# Fitting a nanobody to a DUF2442 domain-containing protein

How does a binder grip a surface where acidic side chains lie beside basic ones, with aromatic rings and exposed backbone among them? Polar groups give up water when they are buried, so they need suitable partners, and a charge that suits one neighbour may repel the next. This site on a DUF2442 domain-containing protein poses that problem to a nanobody. All structures and binding outcomes here come from prediction, and none has been measured.

Target sequence: MDISAKSVTFHEDRMWVDLSDGRTLGIPLSWFPRLLEATPEQRQGFEIGSWGIHWEAIDEDISIAGLLAGRGDQTKRGRLVNAL

Starting nanobody: EVQLVESGGGLVQPGGSLRLSCAASGFTFSDYYMSWVRQAPGKGLEWIGRIEDDGGTNYNPSLKSLVTISRDNSKNTLYLQMNSLRAEDTATYYCARHRRGFDPDDYSLEQLRYWGQGTTVTVSS

Predicted complex (target, then binder):
Amino acid sequence: MDISAKSVTFHEDRMWVDLSDGRTLGIPLSWFPRLLEATPEQRQGFEIGSWGIHWEAIDEDISIAGLLAGRGDQTKRGRLVNAL
Amino acid sequence: EVQLVESGGGLVQPGGSLRLSCAASGFTFSDYYMSWVRQAPGKGLEWIGRIEDDGGTNYNPSLKSLVTISRDNSKNTLYLQMNSLRAEDTATYYCARHRRGFDPDDYSLEQLRYWGQGTTVTVSS
């Protein structure tokens, strides 16, 4: 059950996450407003771990389990934007 | 720089009460879930509970009747009220801030990104 990220890349309006089980997720940046508003340099400054992906410069964390469940930003504002 | 500083620990008699405080700085306190964790001497870490950005709480079932977590977002302060303390409650108590992209169904300690230095509570006659 422990699926992790192996790599993260950014192309057009999406974040592309390669997973340890061979899948690749294409996630709209609009799901994560801090990433959407970040500079390319800030987006590249991530750390991958067993818990997910962390961007220190924008204080953003994304869990892989959350992405697989179709969840975006889980703050109150992000939940309103991503609830459909 | 995120900083969390616990205070209010000390010596308390069995059956007593104690309130711990955690002063937060370097981030927008009102946007984040917070947790308390403790570690008894020679033991592993034990999650006590969390409090949501709007004040909703979740507790470790084994501790639910003994503790109350609260927050004052205007003072950037997290609180832990403990009652009816026993010797087994002797521990170092840590304040911790959750990762922003938390999973509400995941209670593992990996959800906690920043930790304070801890404050020690000793329950002894």

Residues are numbered sequentially along each chain, without an antibody numbering scheme. Each variant makes one substitution in the template, the best design so far, and is compared with it.

## Asp54Tyr

What does Asp54Tyr do to predicted affinity? Nothing meaningful. In the binder's CDR2 loop, Asp54 only grazes target Lys76, whereas tyrosine rests against it. A ring can cover the hydrocarbon part of a lysine, but that may merely offset the loss of a complementary charge. The starting design remains the template.

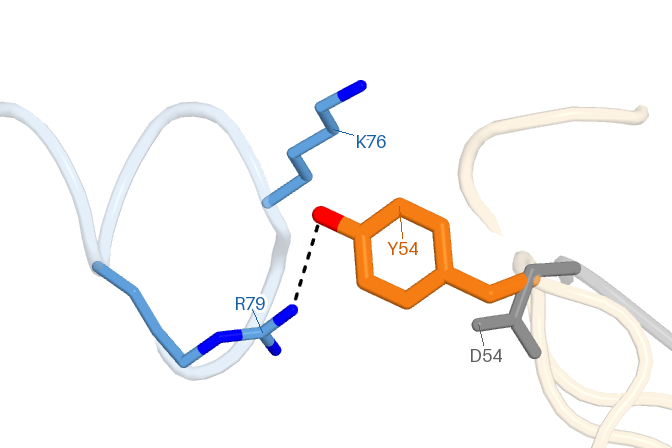
Asp54Tyr, with the old side chain in gray, the new one in orange, and target Lys76 and Arg79 in blue. Only one of the repeated predictions is pictured each time, with dashes for its possible hydrogen bonds; the text follows the consensus of the predictions, so the two can differ.

## Tyr33Gln

How should the Tyr33Gln variant rank against the template in predicted binding? Level with it. Neither side chain at this CDR1 position keeps a consistent contact with the target, so there is probably little to gain or lose in this pose. Tyr33 stays.

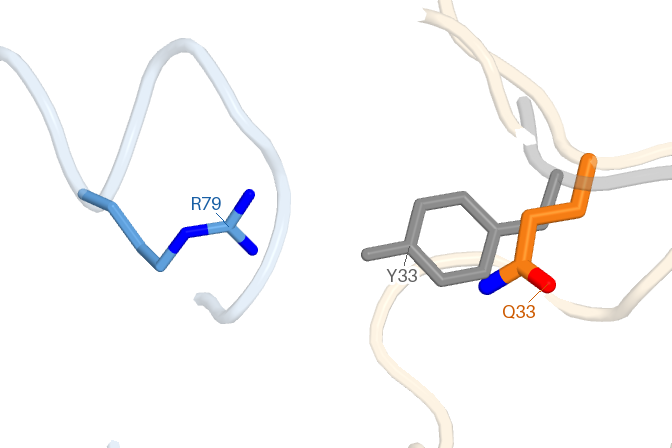
Tyr33Gln, shown with target Arg79.

## Arg97Asn

If we make Arg97Asn, do we lose affinity? Yes, predicted affinity falls. Arg97, at the base of the binder's CDR3, forms a salt bridge with target Asp59. Asparagine is shorter and neutral, so losing that pairing is a plausible cause, although the variant's pose is too uncertain to assign contacts. Arg97 is retained.

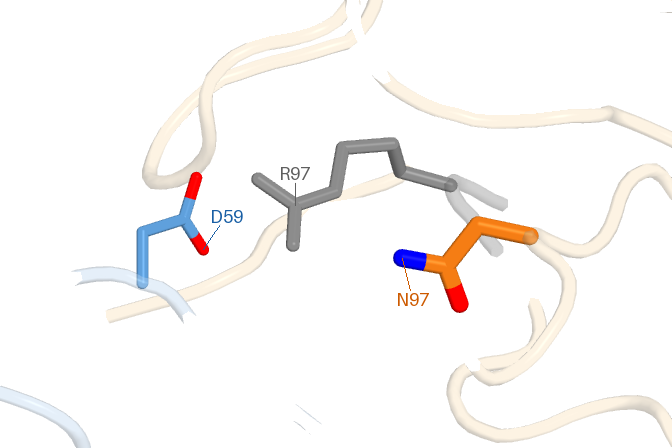
Arg97Asn, shown with target Asp59.

## Arg100Tyr

Is it correct to say that the Arg100Tyr variant outperforms the template? No, predicted binding is on par. In CDR3, Arg100 forms salt bridges with target Glu60 and Asp73 but sits close to the positive charge of target Arg34. Tyrosine removes both the attraction and the repulsion, still lies against target Arg34, Glu60 and Thr75, and hydrogen-bonds to Thr75. A backbone bond to target Asp61 passes from binder Gly101 to Tyr100. These changes may roughly cancel, and the template keeps arginine.

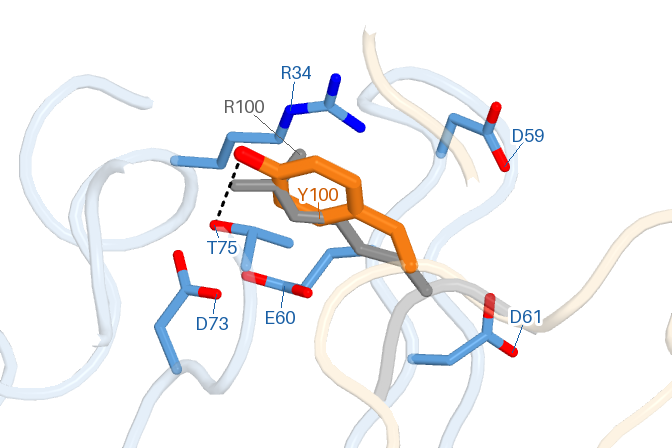
Arg100Tyr among target Arg34, Glu60, Asp61, Asp73 and Thr75.

## Phe102Leu

Does the Phe102Leu variant lose affinity? No, modelled affinity is preserved. Phe102 in CDR3 leans on target Gln74, while the smaller leucine only brushes Gln74 and Ser63. Elsewhere, binder Asp53 gains a hydrogen bond to the backbone of target Lys76. The ring itself seems dispensable here, but leucine offers no advantage and is not adopted.

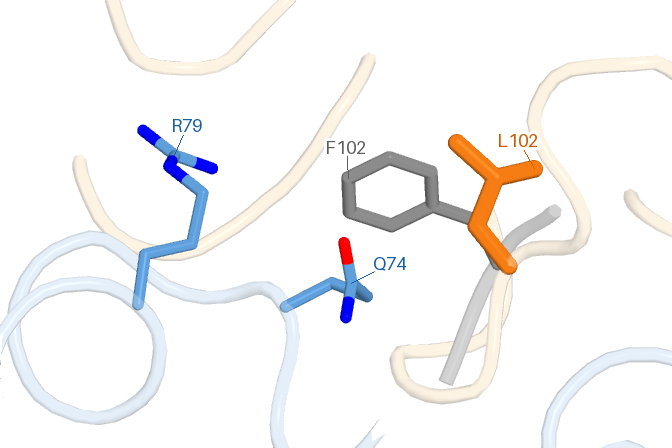
Phe102Leu, shown with target Gln74 and Arg79.

## Arg113His

What does Arg113His do to affinity? It is predicted to hold steady. Arg113, near the end of CDR3, trades a salt bridge with target Glu56 for histidine's contact with target His54. Two hydrogen bonds to the target's backbone also appear, from binder Tyr32 to Asp59 and from binder Gly101 to Ser63. These may compensate for the lost charge pair. The template is unchanged.

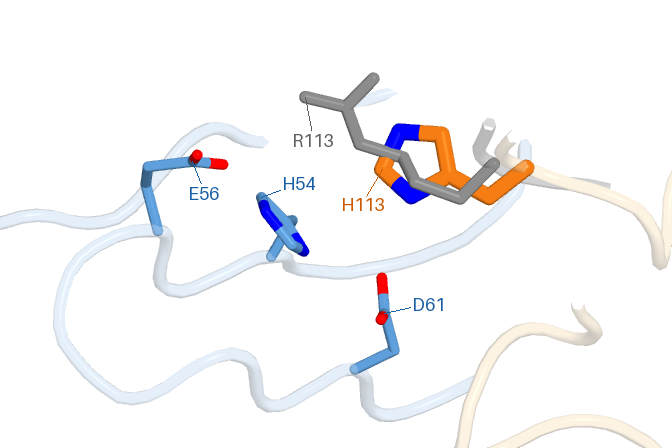
Arg113His, shown with target His54, Glu56 and Asp61.

## Tyr114Phe

Where does the Tyr114Phe variant rank in computed binding? Level with the template. Tyr114 closes CDR3 and makes only glancing contact with target Glu56 and Asp59; without its hydroxyl, it has no lasting partner. Binder Asp53 gains a bond to the backbone of target Lys76, while binder Arg100 loses its packing against target Thr75. The hydroxyl apparently contributes little in this pose. Tyr114 stays.

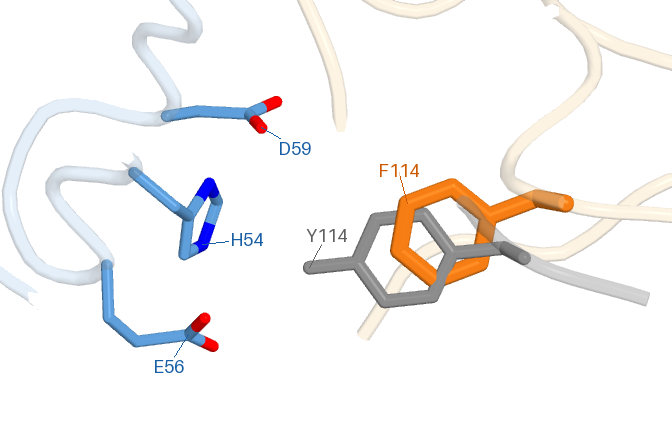
Tyr114Phe, shown with target His54, Glu56 and Asp59.

## Asp53Asn

If we make Asp53Asn, do we lose affinity? No, it is expected to be kept. Asp53 in CDR2 scarcely reaches target Lys76, and its neutral counterpart makes no persistent contact. So marginal an interaction is probably worth little, even between opposite charges. The substitution is not carried forward.

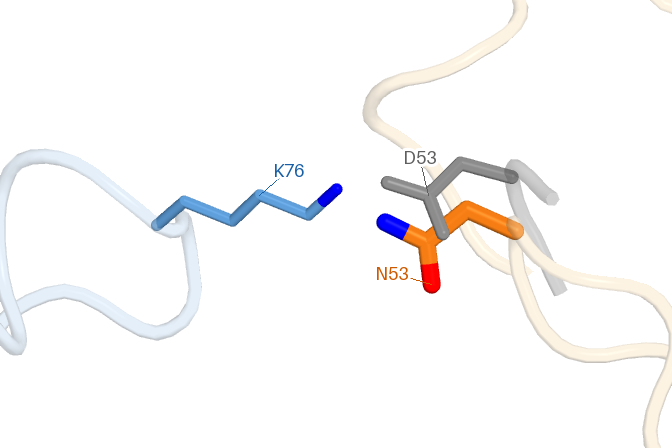
Asp53Asn, shown with target Lys76.

## Gly101Asn

Is it correct to say that the Gly101Asn variant outperforms the template? Yes, its predicted binding is far better. Gly101 in CDR3 offers only a backbone hydrogen bond to target Asp61. Asparagine keeps it and adds another to the backbone of target Ser63. It also settles against target Asp73 and hydrogen-bonds to Glu60, Asp73 and the backbone of Gln74. Binder Arg100 gains a bond from its backbone to target Asp61, although binder Tyr32 loses one to target Arg34.

A compact amide can both donate and accept hydrogen bonds, which probably lets it satisfy polar groups that glycine cannot reach. This variant becomes the template.

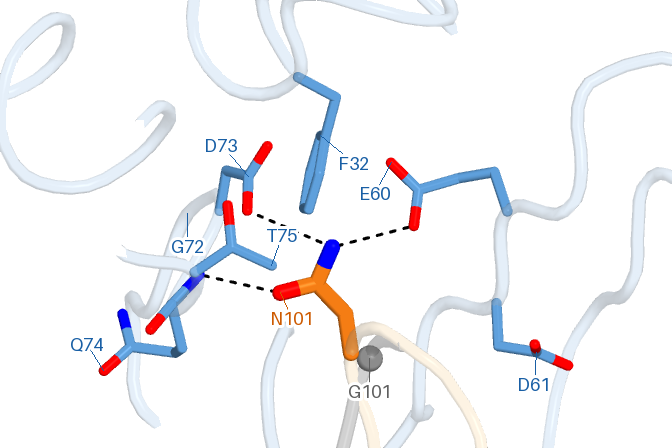
Gly101Asn among target Glu60, Asp61, Asp73 and Gln74.

## Tyr32Arg

Does the Tyr32Arg variant lose affinity? Yes, a loss is predicted. In this template, Tyr32 in CDR1 only skims target Arg34 and Asp59, and arginine forms a salt bridge with Asp59. However, binder Arg100 also turns to Asp59, giving up its salt bridges with target Glu60 and Asp73. The new charge pair seems to come at the cost of a better arrangement nearby, so Tyr32 stays.

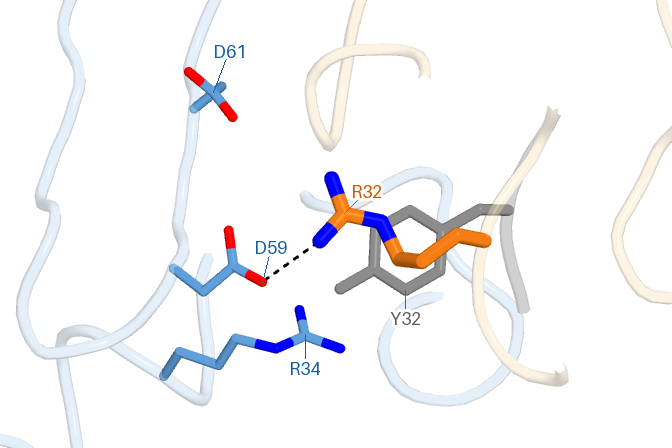
Tyr32Arg, shown with target Arg34, Asp59 and Asp61.

## Asn101Arg

What does Asn101Arg do to predicted affinity? It lowers it sharply. Arginine at this CDR3 position forms salt bridges with target Glu60 and Asp73 and lies against Phe32 and Asp61, but asparagine's bonds to the target backbone disappear. The pose shifts, and binder Arg100 loses contacts with target Glu60, Asp73 and Thr75. The long side chain probably fits poorly and competes with its neighbour for the same acids. Asn101 is retained.

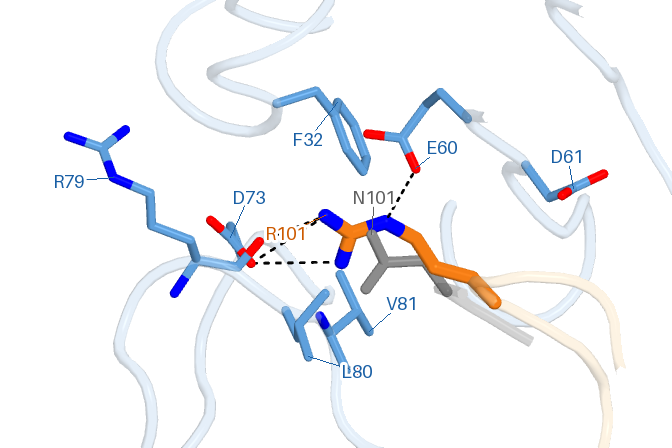
Asn101Arg among target Phe32, Glu60, Asp61 and Asp73.

## Phe102Arg

How should the Phe102Arg variant rank in modelled binding? Below the template. Phe102 in CDR3 now has just a light contact with target Ser63. Arginine brings a positive charge close to target Arg79, and binder Asn101 loses hydrogen bonds to target Ser63 and Asp73. Since leucine is tolerated in the starting design, repulsion and the disturbed neighbour are likelier causes than loss of the ring. Phe102 stays.

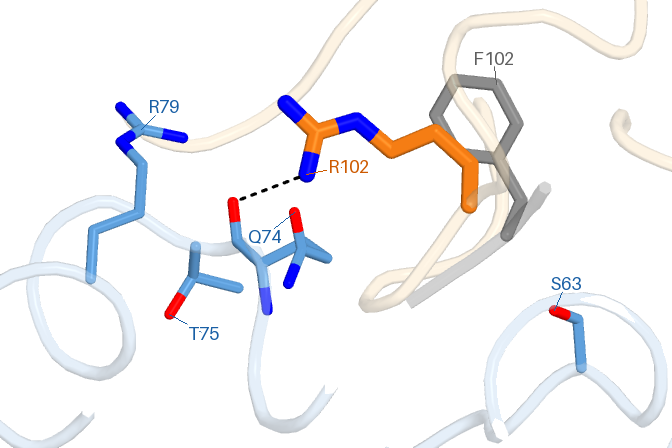
Phe102Arg, shown with target Ser63, Gln74, Thr75 and Arg79.

## Arg99Tyr

If we make Arg99Tyr, do we lose affinity? No, a large gain is predicted. Arg99 in CDR3 lies against target Trp51 and forms a salt bridge with Asp61. Tyrosine gives up that charge pair but spreads across target Trp51, Asp61, Ile62 and Ser63, and hydrogen-bonds to the backbone of Trp51.

The pose shifts and CDR1 engages: binder Asp31 pairs with target Arg34, and binder Tyr32 bonds to Arg34 and the backbone of Asp59. Binder Arg100 loses some contacts, including its salt bridge with target Asp73. The broad ring and the reseated loops probably outweigh these losses. The template now carries Gly101Asn/Arg99Tyr.

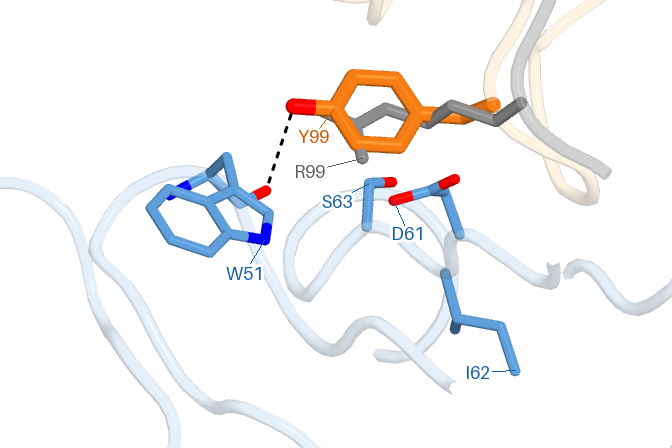
Arg99Tyr, with the old binder laid onto the new pose beside target Trp51, Asp61, Ile62 and Ser63.

## Arg113Leu

Is it correct to say that the Arg113Leu variant outperforms the template? No, it is predicted to bind far less well. In the shifted pose, CDR3's Arg113 rests on target Trp51 and forms a salt bridge with Asp61. Leucine touches target His54 and Asp61 but offers the acid no polar partner, a likely cause of the drop. Some contacts form elsewhere, while hydrogen bonds are lost from binder Tyr32, Tyr33 and Tyr99 to target Arg34, Lys76 and Trp51, respectively. Arg113 stays.

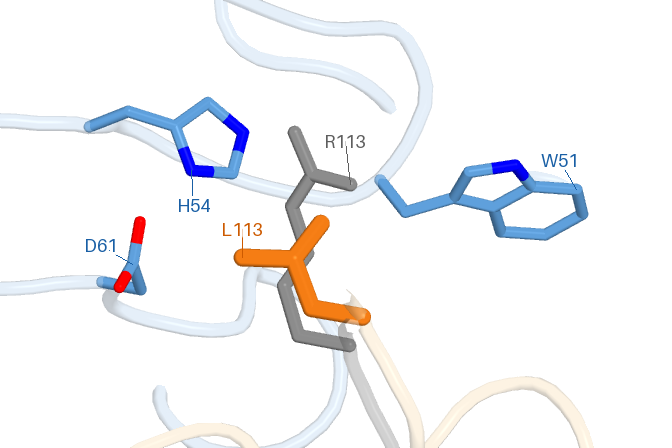
Arg113Leu, shown with target Trp51, His54 and Asp61.

## Tyr32Leu

Does the Tyr32Leu variant lose affinity? Yes, computed affinity is lower. Tyr32 in CDR1 now hydrogen-bonds to target Arg34 and to both the side chain and backbone of Asp59. Leucine has no hydroxyl and hardly reaches Asp59. Other contacts reshuffle, with binder Tyr99 gaining contact with target His54 but losing its bond to Trp51. The missing hydrogen bonds probably account for the decline, and Tyr32 is retained.

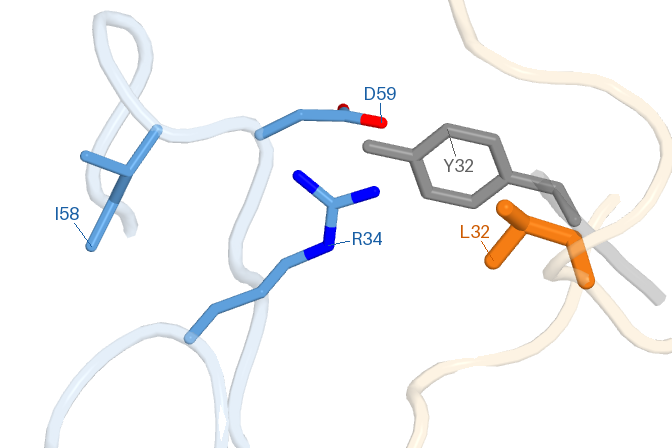
Tyr32Leu, shown with target Arg34, Ile58 and Asp59.

## Arg113His on Gly101Asn/Arg99Tyr

What does Arg113His do to this template's predicted affinity? It lowers it greatly. Histidine in CDR3 still lies against target Trp51 and Asp61, but a hydrogen bond replaces the salt bridge to Asp61. In the binder's CDR1, Thr28 gains bonds to target Asp59, while Asp31 comes close to that like charge and Tyr32 loses bonds to target Arg34 and Asp59.

The same substitution is neutral in the starting design, where Arg113 pairs with target Glu56. Arginine's reach and charge seem to matter much more once its partner is Asp61, and it stays.

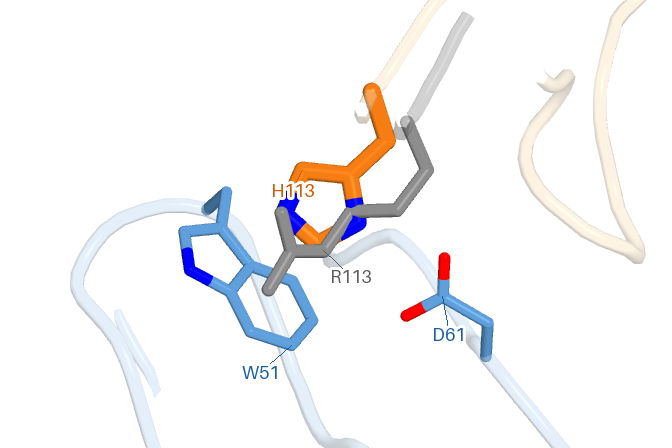
Arg113His, shown with target Trp51 and Asp61.

## What does this target want from a binder?

The best design is Gly101Asn/Arg99Tyr, which is predicted to bind far better than the start and has a confidently modelled interface.

Final nanobody: EVQLVESGGGLVQPGGSLRLSCAASGFTFSDYYMSWVRQAPGKGLEWIGRIEDDGGTNYNPSLKSLVTISRDNSKNTLYLQMNSLRAEDTATYYCARHYRNFDPDDYSLEQLRYWGQGTTVTVSS

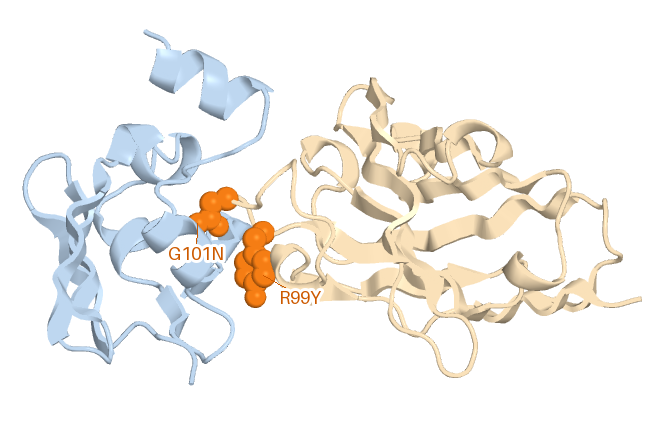
The final complex, with the target in pale blue, the binder in pale orange, and the substituted Tyr99 and Asn101 side chains as orange spheres.

The predictions favor a CDR3 that fits closely along target Asp59 to Ser63. Both large gains come from neutral side chains that combine packing with hydrogen bonds to the target backbone: a broad tyrosine at binder position 99 and a compact asparagine at 101. In the final pose, Asn101 bonds to target Ser63 and Arg71 and nestles among Phe32, Ile62, Gly66 and Gly72.

Positive charge is favored at particular places, with binder Arg97 pairing with target Asp59 and Asp61, and binder Arg113 with Asp61. In CDR1, tyrosine is preferred at 32, where it links target Arg34 and Asp59. Binder Asp31, Glu52, Asp54 and Asp103 meet the target's basic residues, though their individual value in this pose is untested. Binder positions 33, 53, 54, 100, 102 and 114 each tolerate a substitution in the starting design, but position 113 shows that tolerance can vanish when the pose shifts.

The predictions argue against adding arginine simply because the site is rich in acids: it does worse at binder positions 32 and 101 despite new salt bridges, and at 102 near target Arg79. They also disfavor trading Arg97 or, in the final pose, Arg113 for shorter, largely uncharged side chains, or replacing Tyr32 with a side chain that cannot hydrogen-bond.